The antibody in this walk-through covers a surface of OsmE, a protein from Pseudomonadaceae, that runs from a short helix through a loop and onto neighbouring strands. The helix mixes charged and nonpolar side chains, while the strands offer a patch of alanines, glycine and leucine.

Target sequence: MFKRALYPLAAVLLLAGCASNVQNPVDRITYRDEPLVRDVEEGMTQERVLAIGGEPSSAGARTAAPGLCHDYILSRDGKQQPYYVSFDASGRVDGKGFLTCRQLEENQRNQRR

Starting antibody Fv: VH: QVQLVQSGAEVKKPGASVKVSCKASGYTFTDYGINWVRQAPRQGLEWMGMIFPYNGITRYAQKFKDRVTMTRDTSTSTVYMELSSLRSEDTAVYYCARMPLFSLSADSKDYWGQGTLVTVSS VL: DIVMTQTPLSLSVTPGQPASISCRSSESLLKYPDISFLYWYLHKPGQPPQLLIYLASKRYSGVPDRFSGSGSGTDFTLKISRVEAEDVGVYYCMQAPKLPITFGGGTKVEIK

Here is the predicted structure of the unmutated complex.
Amino acid sequence: MFKRALYPLAAVLLLAGCASNVQNPVDRITYRDEPLVRDVEEGMTQERVLAIGGEPSSAGARTAAPGLCHDYILSRDGKQQPYYVSFDASGRVDGKGFLTCRQLEENQRNQRR
Amino acid sequence: QVQLVQSGAEVKKPGASVKVSCKASGYTFTDYGINWVRQAPRQGLEWMGMIFPYNGITRYAQKFKDRVTMTRDTSTSTVYMELSSLRSEDTAVYYCARMPLFSLSADSKDYWGQGTLVTVSS
Amino acid sequence: DIVMTQTPLSLSVTPGQPASISCRSSESLLKYPDISFLYWYLHKPGQPPQLLIYLASKRYSGVPDRFSGSGSGTDFTLKISRVEAEDVGVYYCMQAPKLPITFGGGTKVEIK
Repeated sequence: MFKRALYPLAAVLLLAGCASNVQNPVDRITYRDEPLVRDVEEGMTQERVLAIGGEPSSAGARTAAPGLCHDYILSRDGKQQPYYVSFDASGRVDGKGFLTCRQLEENQRNQRR
Repeated sequence: QVQLVQSGAEVKKPGASVKVSCKASGYTFTDYGINWVRQAPRQGLEWMGMIFPYNGITRYAQKFKDRVTMTRDTSTSTVYMELSSLRSEDTAVYYCARMPLFSLSADSKDYWGQGTLVTVSS
Repeated sequence: DIVMTQTPLSLSVTPGQPASISCRSSESLLKYPDISFLYWYLHKPGQPPQLLIYLASKRYSGVPDRFSGSGSGTDFTLKISRVEAEDVGVYYCMQAPKLPITFGGGTKVEIK
């Protein structure tokens, strides 16, 4: 019945929790009106993402996959939340989520194990 | 084939405004930003600002922010740069450009318009 | 604003001889561990600027291999191994990782 649970079973924490960074599913609700969360889509160019969310807080070349990753800081109700947008080798969005680029890279390296 | 074609030369008096157009073709207009760069006689290249055609968001160099307005018309794939309160120091060739500013990709390409001479004289 | 300082301001070169142009930025241009966002342009009279080198060291499409770029962080060099007549013009370094985009003051290269 819970095929698409936002929090995979407790076994996920045991199997990947030691090495995996987990997104808080409430953040998708809290930040739903942020332009980066709302408007960034897979396949977008870097310049299109810059138009949506402005200059990232930091950026880096990816090591677990080819491409780039941008770090953003979202703000809502006095709280700050990291948000990444990742790009493939062609400079097109291939991911986004409520992690830092470093946390994404850690997750991706761990998945290859 | 990507092209950026600019409007023709202009002669203006001090205090007037000028609006230069830049029509893009050969690519998806909303995927890339357009920069405006000028060169006054015996001066270097000077970045004035950029516009993101996707949503019309602009970024202006501080020197120009009170006098420059950049807009776009997605239906004609055209960007406009308007510079107001013209002075003789604004005499320059004005270029629009799609520049490879934030990409590591070998597909990053550099395209410039032909330039528009704006002369400000009494 | 990131200040880009070029030296020399002008350079008079015998055809076939090498030329070297230096560019220094007021802040590091390293955005990634080994990549600096530094660009070299050549501006010839009557033409738009032409990109020669991107990411400090990569030659743009169609640029002859006599042009090479090097450097990292704050100190960058453009070298022309053998200057030819068509290389005459003003060379600019440019940074893009931080807005506003800024250019060096330019280096005029002439044939003597």

All structures and outcomes here are computed, and none has been tested by experiment. Binder residues are marked HC (heavy chain) or LC (light chain), unmarked residues belong to the target, and numbering is sequential along each chain. Each step mutates the best design so far, called the incumbent.

## Step 1: HC D31A

HC D31, in CDR-H1, forms salt bridges with target R48 and R92, rests against T45 and hydrogen-bonds to it through its own backbone. With alanine here, the modelled interaction gets much weaker, so the starting design stays. The variant has no reliable pose, but losing the charge that paired with two arginines is a likely cause.

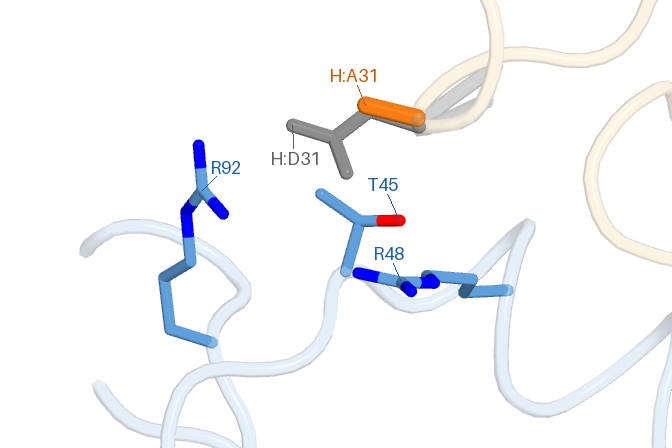
HC D31A laid onto the incumbent's pose, with the old side chain gray, the new one orange, and target T45, R48 and R92 blue. Throughout, dashed lines are the polar contacts of just the one model drawn; the text counts only contacts that most of the models share.

## Step 2: HC D31S

Serine puts a small hydroxyl group where the aspartate meets T45, R48 and R92. It comes out far behind in the prediction and cannot be placed with confidence. A neutral hydrogen-bonding group apparently cannot stand in for the carboxylate.

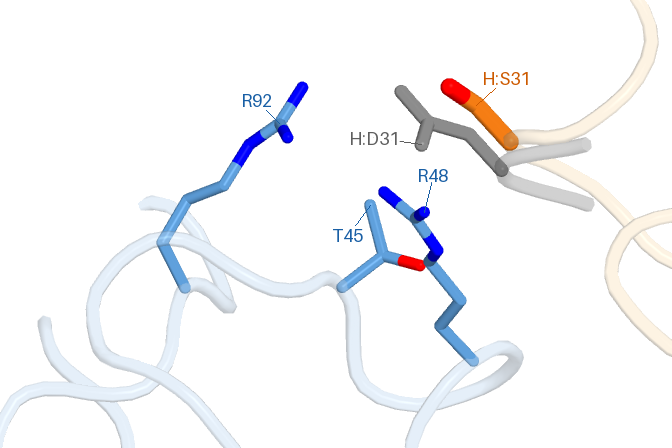
HC D31S laid onto the incumbent's pose, beside target T45, R48 and R92.

## Step 3: HC D31N

Asparagine keeps the shape of the aspartate that bridges R48 and R92, but carries no charge. The mutation is predicted to destabilize the complex severely, leaving no dependable pose. Because size hardly changes, this points to the charge itself.

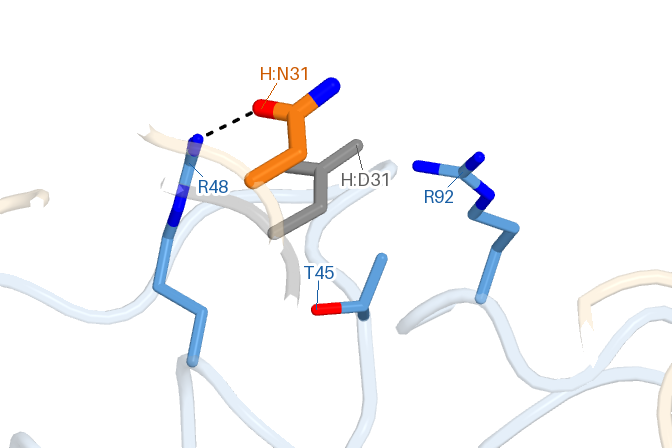
HC D31N with target T45, R48 and R92.

## Step 4: HC G33S and LC Y32I

HC G33, in CDR-H1, hydrogen-bonds through its backbone to E47 on the helix. LC Y32, in CDR-L1, lies across A59, G60, A61 and L68 on the strands. With both mutations the modelled interaction gets much stronger, and this variant becomes the incumbent.

HC S33 keeps the backbone bond and adds a side-chain hydrogen bond to E47, while LC I32 covers only A59 and G60. Nearby, the HC T30 backbone gains a bond to R48, and HC Y54 loses contact with A51. Pairing a hydroxyl with the glutamate plausibly helps, but this step cannot divide the credit between the mutations.

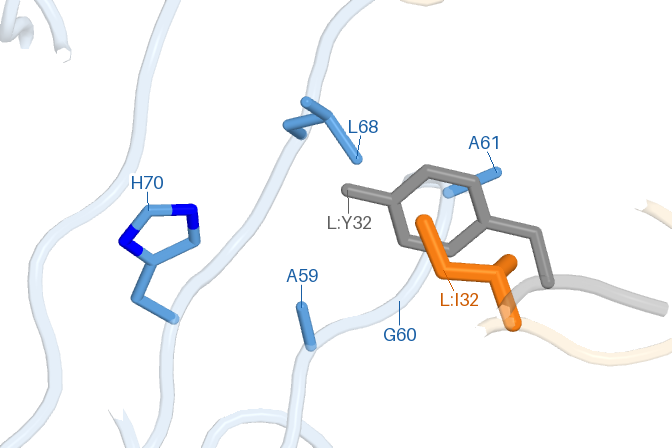
LC Y32I with target A59, G60, A61, L68 and H70.

## Step 5: LC I32P

Proline replaces the isoleucine that sits against A59 and G60. The variant falls behind in the prediction and is dropped. LC P32 makes a backbone-to-backbone hydrogen bond with A61, and LC P33 now touches that residue too, but HC S33 loses both bonds to E47. Consecutive prolines may stiffen the loop and shift the antibody at the heavy chain's expense.

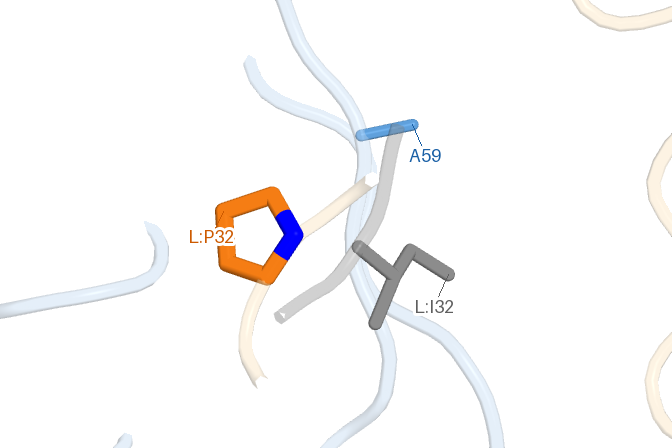
LC I32P near target A59, with the old binder laid onto the new pose.

## Step 6: HC D31W

A bulky tryptophan takes the aspartate's place next to T45, R48 and R92. The modelled interaction becomes far weaker, and no trustworthy pose emerges. Extra aromatic surface seems unable to make up for the salt bridges.

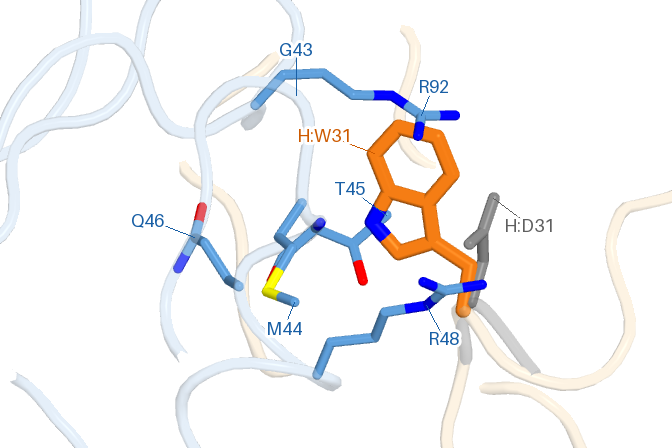
HC D31W laid onto the incumbent's pose, among target residues including T45, Q46, R48 and R92.

## Step 7: HC D31N and LC I32T

One mutation neutralizes the partner of R48 and R92, and the other puts polar threonine where isoleucine touches A59 and G60. Together they are predicted to destabilize the complex greatly, and the pose is uncertain. HC D31N alone had a similar effect in step 3, so the threonine's contribution cannot be read.

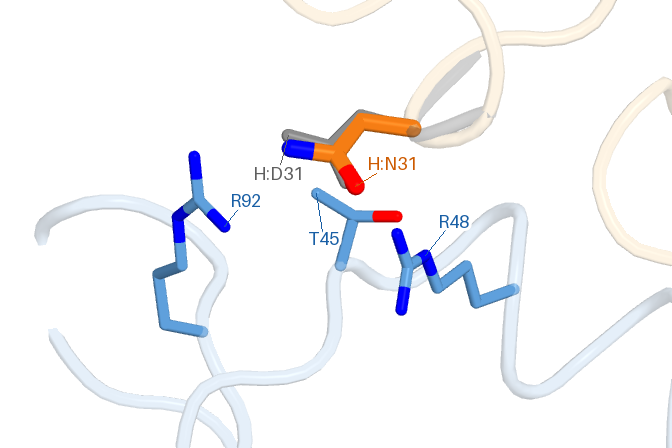
HC D31N laid onto the incumbent's pose, next to target T45, R48 and R92.

## Step 8: HC N55W and HC S105W

HC N55, in CDR-H2, touches A51 and hydrogen-bonds to its backbone, while HC S105, in CDR-H3, only grazes A89. The double tryptophan variant lands far behind in the prediction, without a reliable pose. A lost hydrogen bond or crowding by either ring could be responsible.

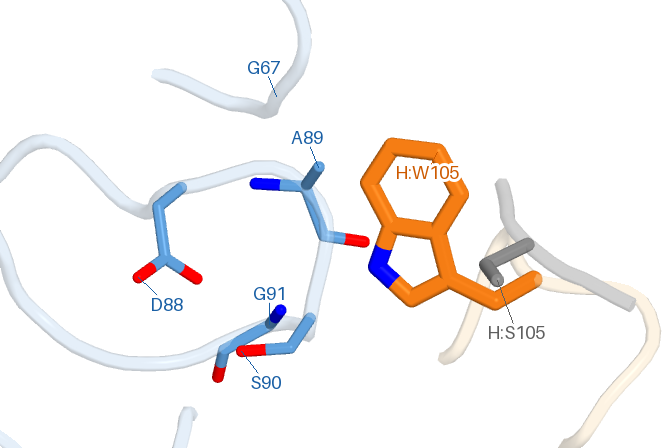
HC S105W with target G67, D88, A89, S90 and G91.

## Step 9: HC D31E

Glutamate retains the charge that pairs with R48 and R92 and lengthens the side chain by one carbon. The modelled interaction gets much weaker, so the step 4 design remains the incumbent. There is no confident structure to inspect, but the series suggests that this site needs both a negative charge and aspartate's short reach.

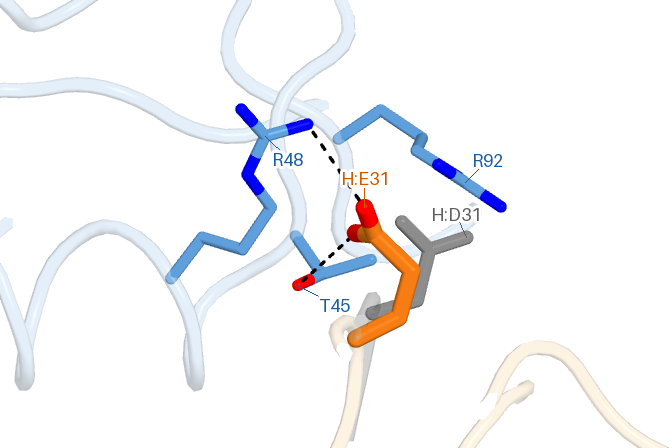
HC D31E with target T45, R48 and R92.

## Step 10: LC I32A and LC I35T

Both mutations shrink CDR-L1 isoleucines: LC I32 contacts A59 and G60, and LC I35 brushes A61. The pair is predicted to destabilize the complex and is not kept. LC A32 touches A61 instead, and LC T35 makes no consistent contact. Reduced nonpolar coverage of the strand, at either position, may explain the result.

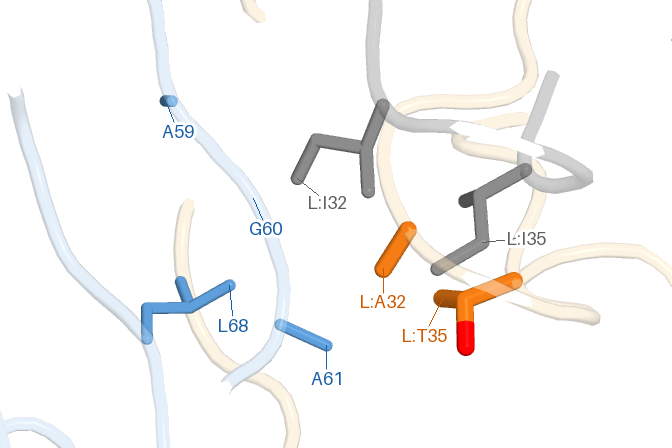
LC I32A and LC I35T with target A59, G60, A61 and L68.

## Step 11: HC I57K

HC I57, in CDR-H2, makes only glancing contact with A51 near the end of the helix. Lysine comes out ahead in the prediction and is carried forward. It hydrogen-bonds to the A51 backbone, and nearby HC R59 gains a salt bridge with E55. Carbonyls exposed at a helix's C-terminal end suit a positively charged donor, which probably contributes.

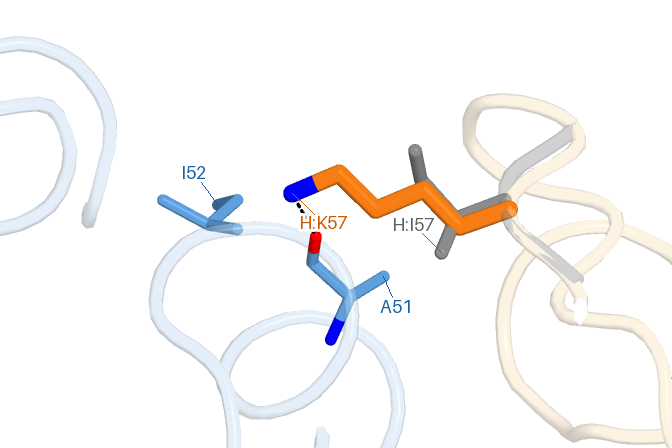
HC I57K with target A51 and I52.

## Step 12: HC F102R

HC F102, in CDR-H3, leans on E47 and L50 and hydrogen-bonds to Q46 through its backbone. Arginine leaves the modelled interaction essentially unchanged, and the incumbent stands. HC R102 keeps the backbone bond and trades the packing for a salt bridge with E55, while HC R59 loses its own bridge to that residue. The glutamate seems simply to change partners.

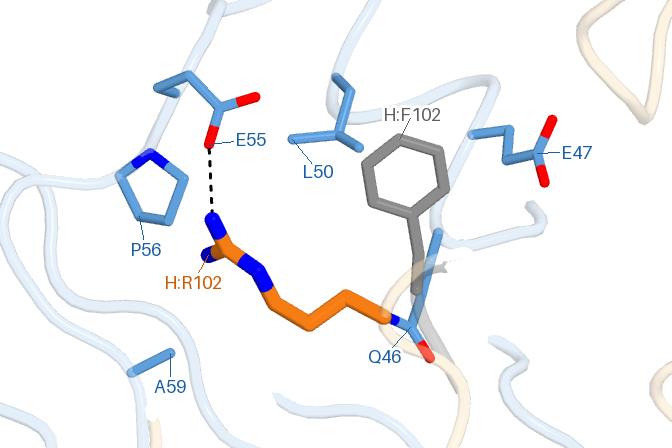
HC F102R with target Q46, E47, L50, E55, P56 and A59.

## Step 13: LC P33Y

Tyrosine replaces a CDR-L1 proline that scarcely reaches A59. The mutation is predicted to stabilize the complex and joins the incumbent. LC Y33 lies against P56 and A59, and LC I32 moves its packing from A59 and G60 to P56. Both LC I32 and LC D34 gain backbone-to-backbone hydrogen bonds with A59. The ring adds contact surface, and removing proline may free the loop to pair with the strand.

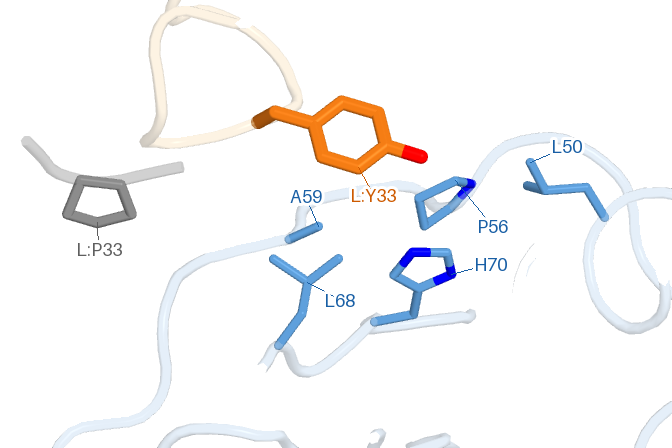
LC P33Y with target L50, P56, A59, L68 and H70, the old binder laid onto the new pose.

## Step 14: LC I32Y

The starting tyrosine returns in place of the isoleucine that now touches P56 and bonds to the A59 backbone. The modelled interaction weakens, so isoleucine stays. LC Y32 settles on A59 and G60 without that backbone bond. LC D34 also loses its bond to A59, LC Y33 leaves P56, and LC I35 leaves A61. The larger ring probably disturbs the whole loop's fit.

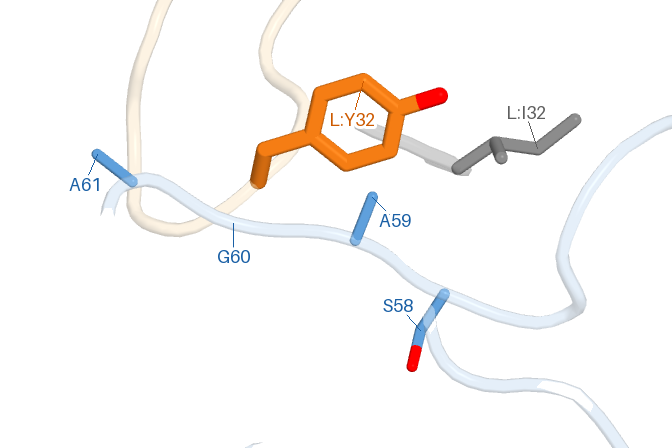
LC I32Y with target S58, A59, G60 and A61, the old binder laid onto the new pose.

## The resulting design

The best design is that of step 13, which carries HC G33S, HC I57K, LC Y32I and LC P33Y. It comes out far ahead of the start in the prediction, with a confidently modelled interface.

Final sequence: VH: QVQLVQSGAEVKKPGASVKVSCKASGYTFTDYSINWVRQAPRQGLEWMGMIFPYNGKTRYAQKFKDRVTMTRDTSTSTVYMELSSLRSEDTAVYYCARMPLFSLSADSKDYWGQGTLVTVSS VL: DIVMTQTPLSLSVTPGQPASISCRSSESLLKIYDISFLYWYLHKPGQPPQLLIYLASKRYSGVPDRFSGSGSGTDFTLKISRVEAEDVGVYYCMQAPKLPITFGGGTKVEIK

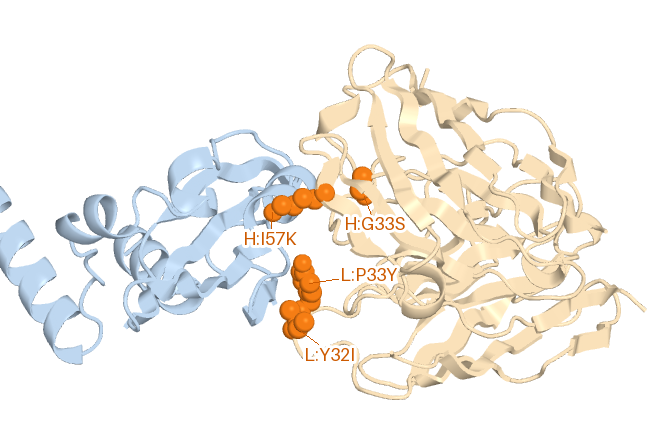
The whole final complex, with the target pale blue, the binder pale orange and the side chains that differ from the start as orange spheres.

At the helix, the predictions favor aspartate at HC 31 above all, facing R48 and R92. They also favor hydrogen-bond donors: lysine at HC 57 for the A51 backbone and, though never tested alone, serine at HC 33 for E47 and asparagine at HC 55 for A51. HC F52, HC Y54 and HC F102 supply aromatic packing around L50 and A51, while HC R59 pairs with E55, where a competing arginine brings no predicted gain.

Along P56 and the strand, the predictions favor isoleucine at LC 32 and tyrosine at LC 33, in a loop that can pair its backbone with A59. They argue against replacing HC D31, even with glutamate, against proline or tyrosine at LC 32, against shrinking LC I32 and LC I35 together, and against paired tryptophans at HC 55 and HC 105.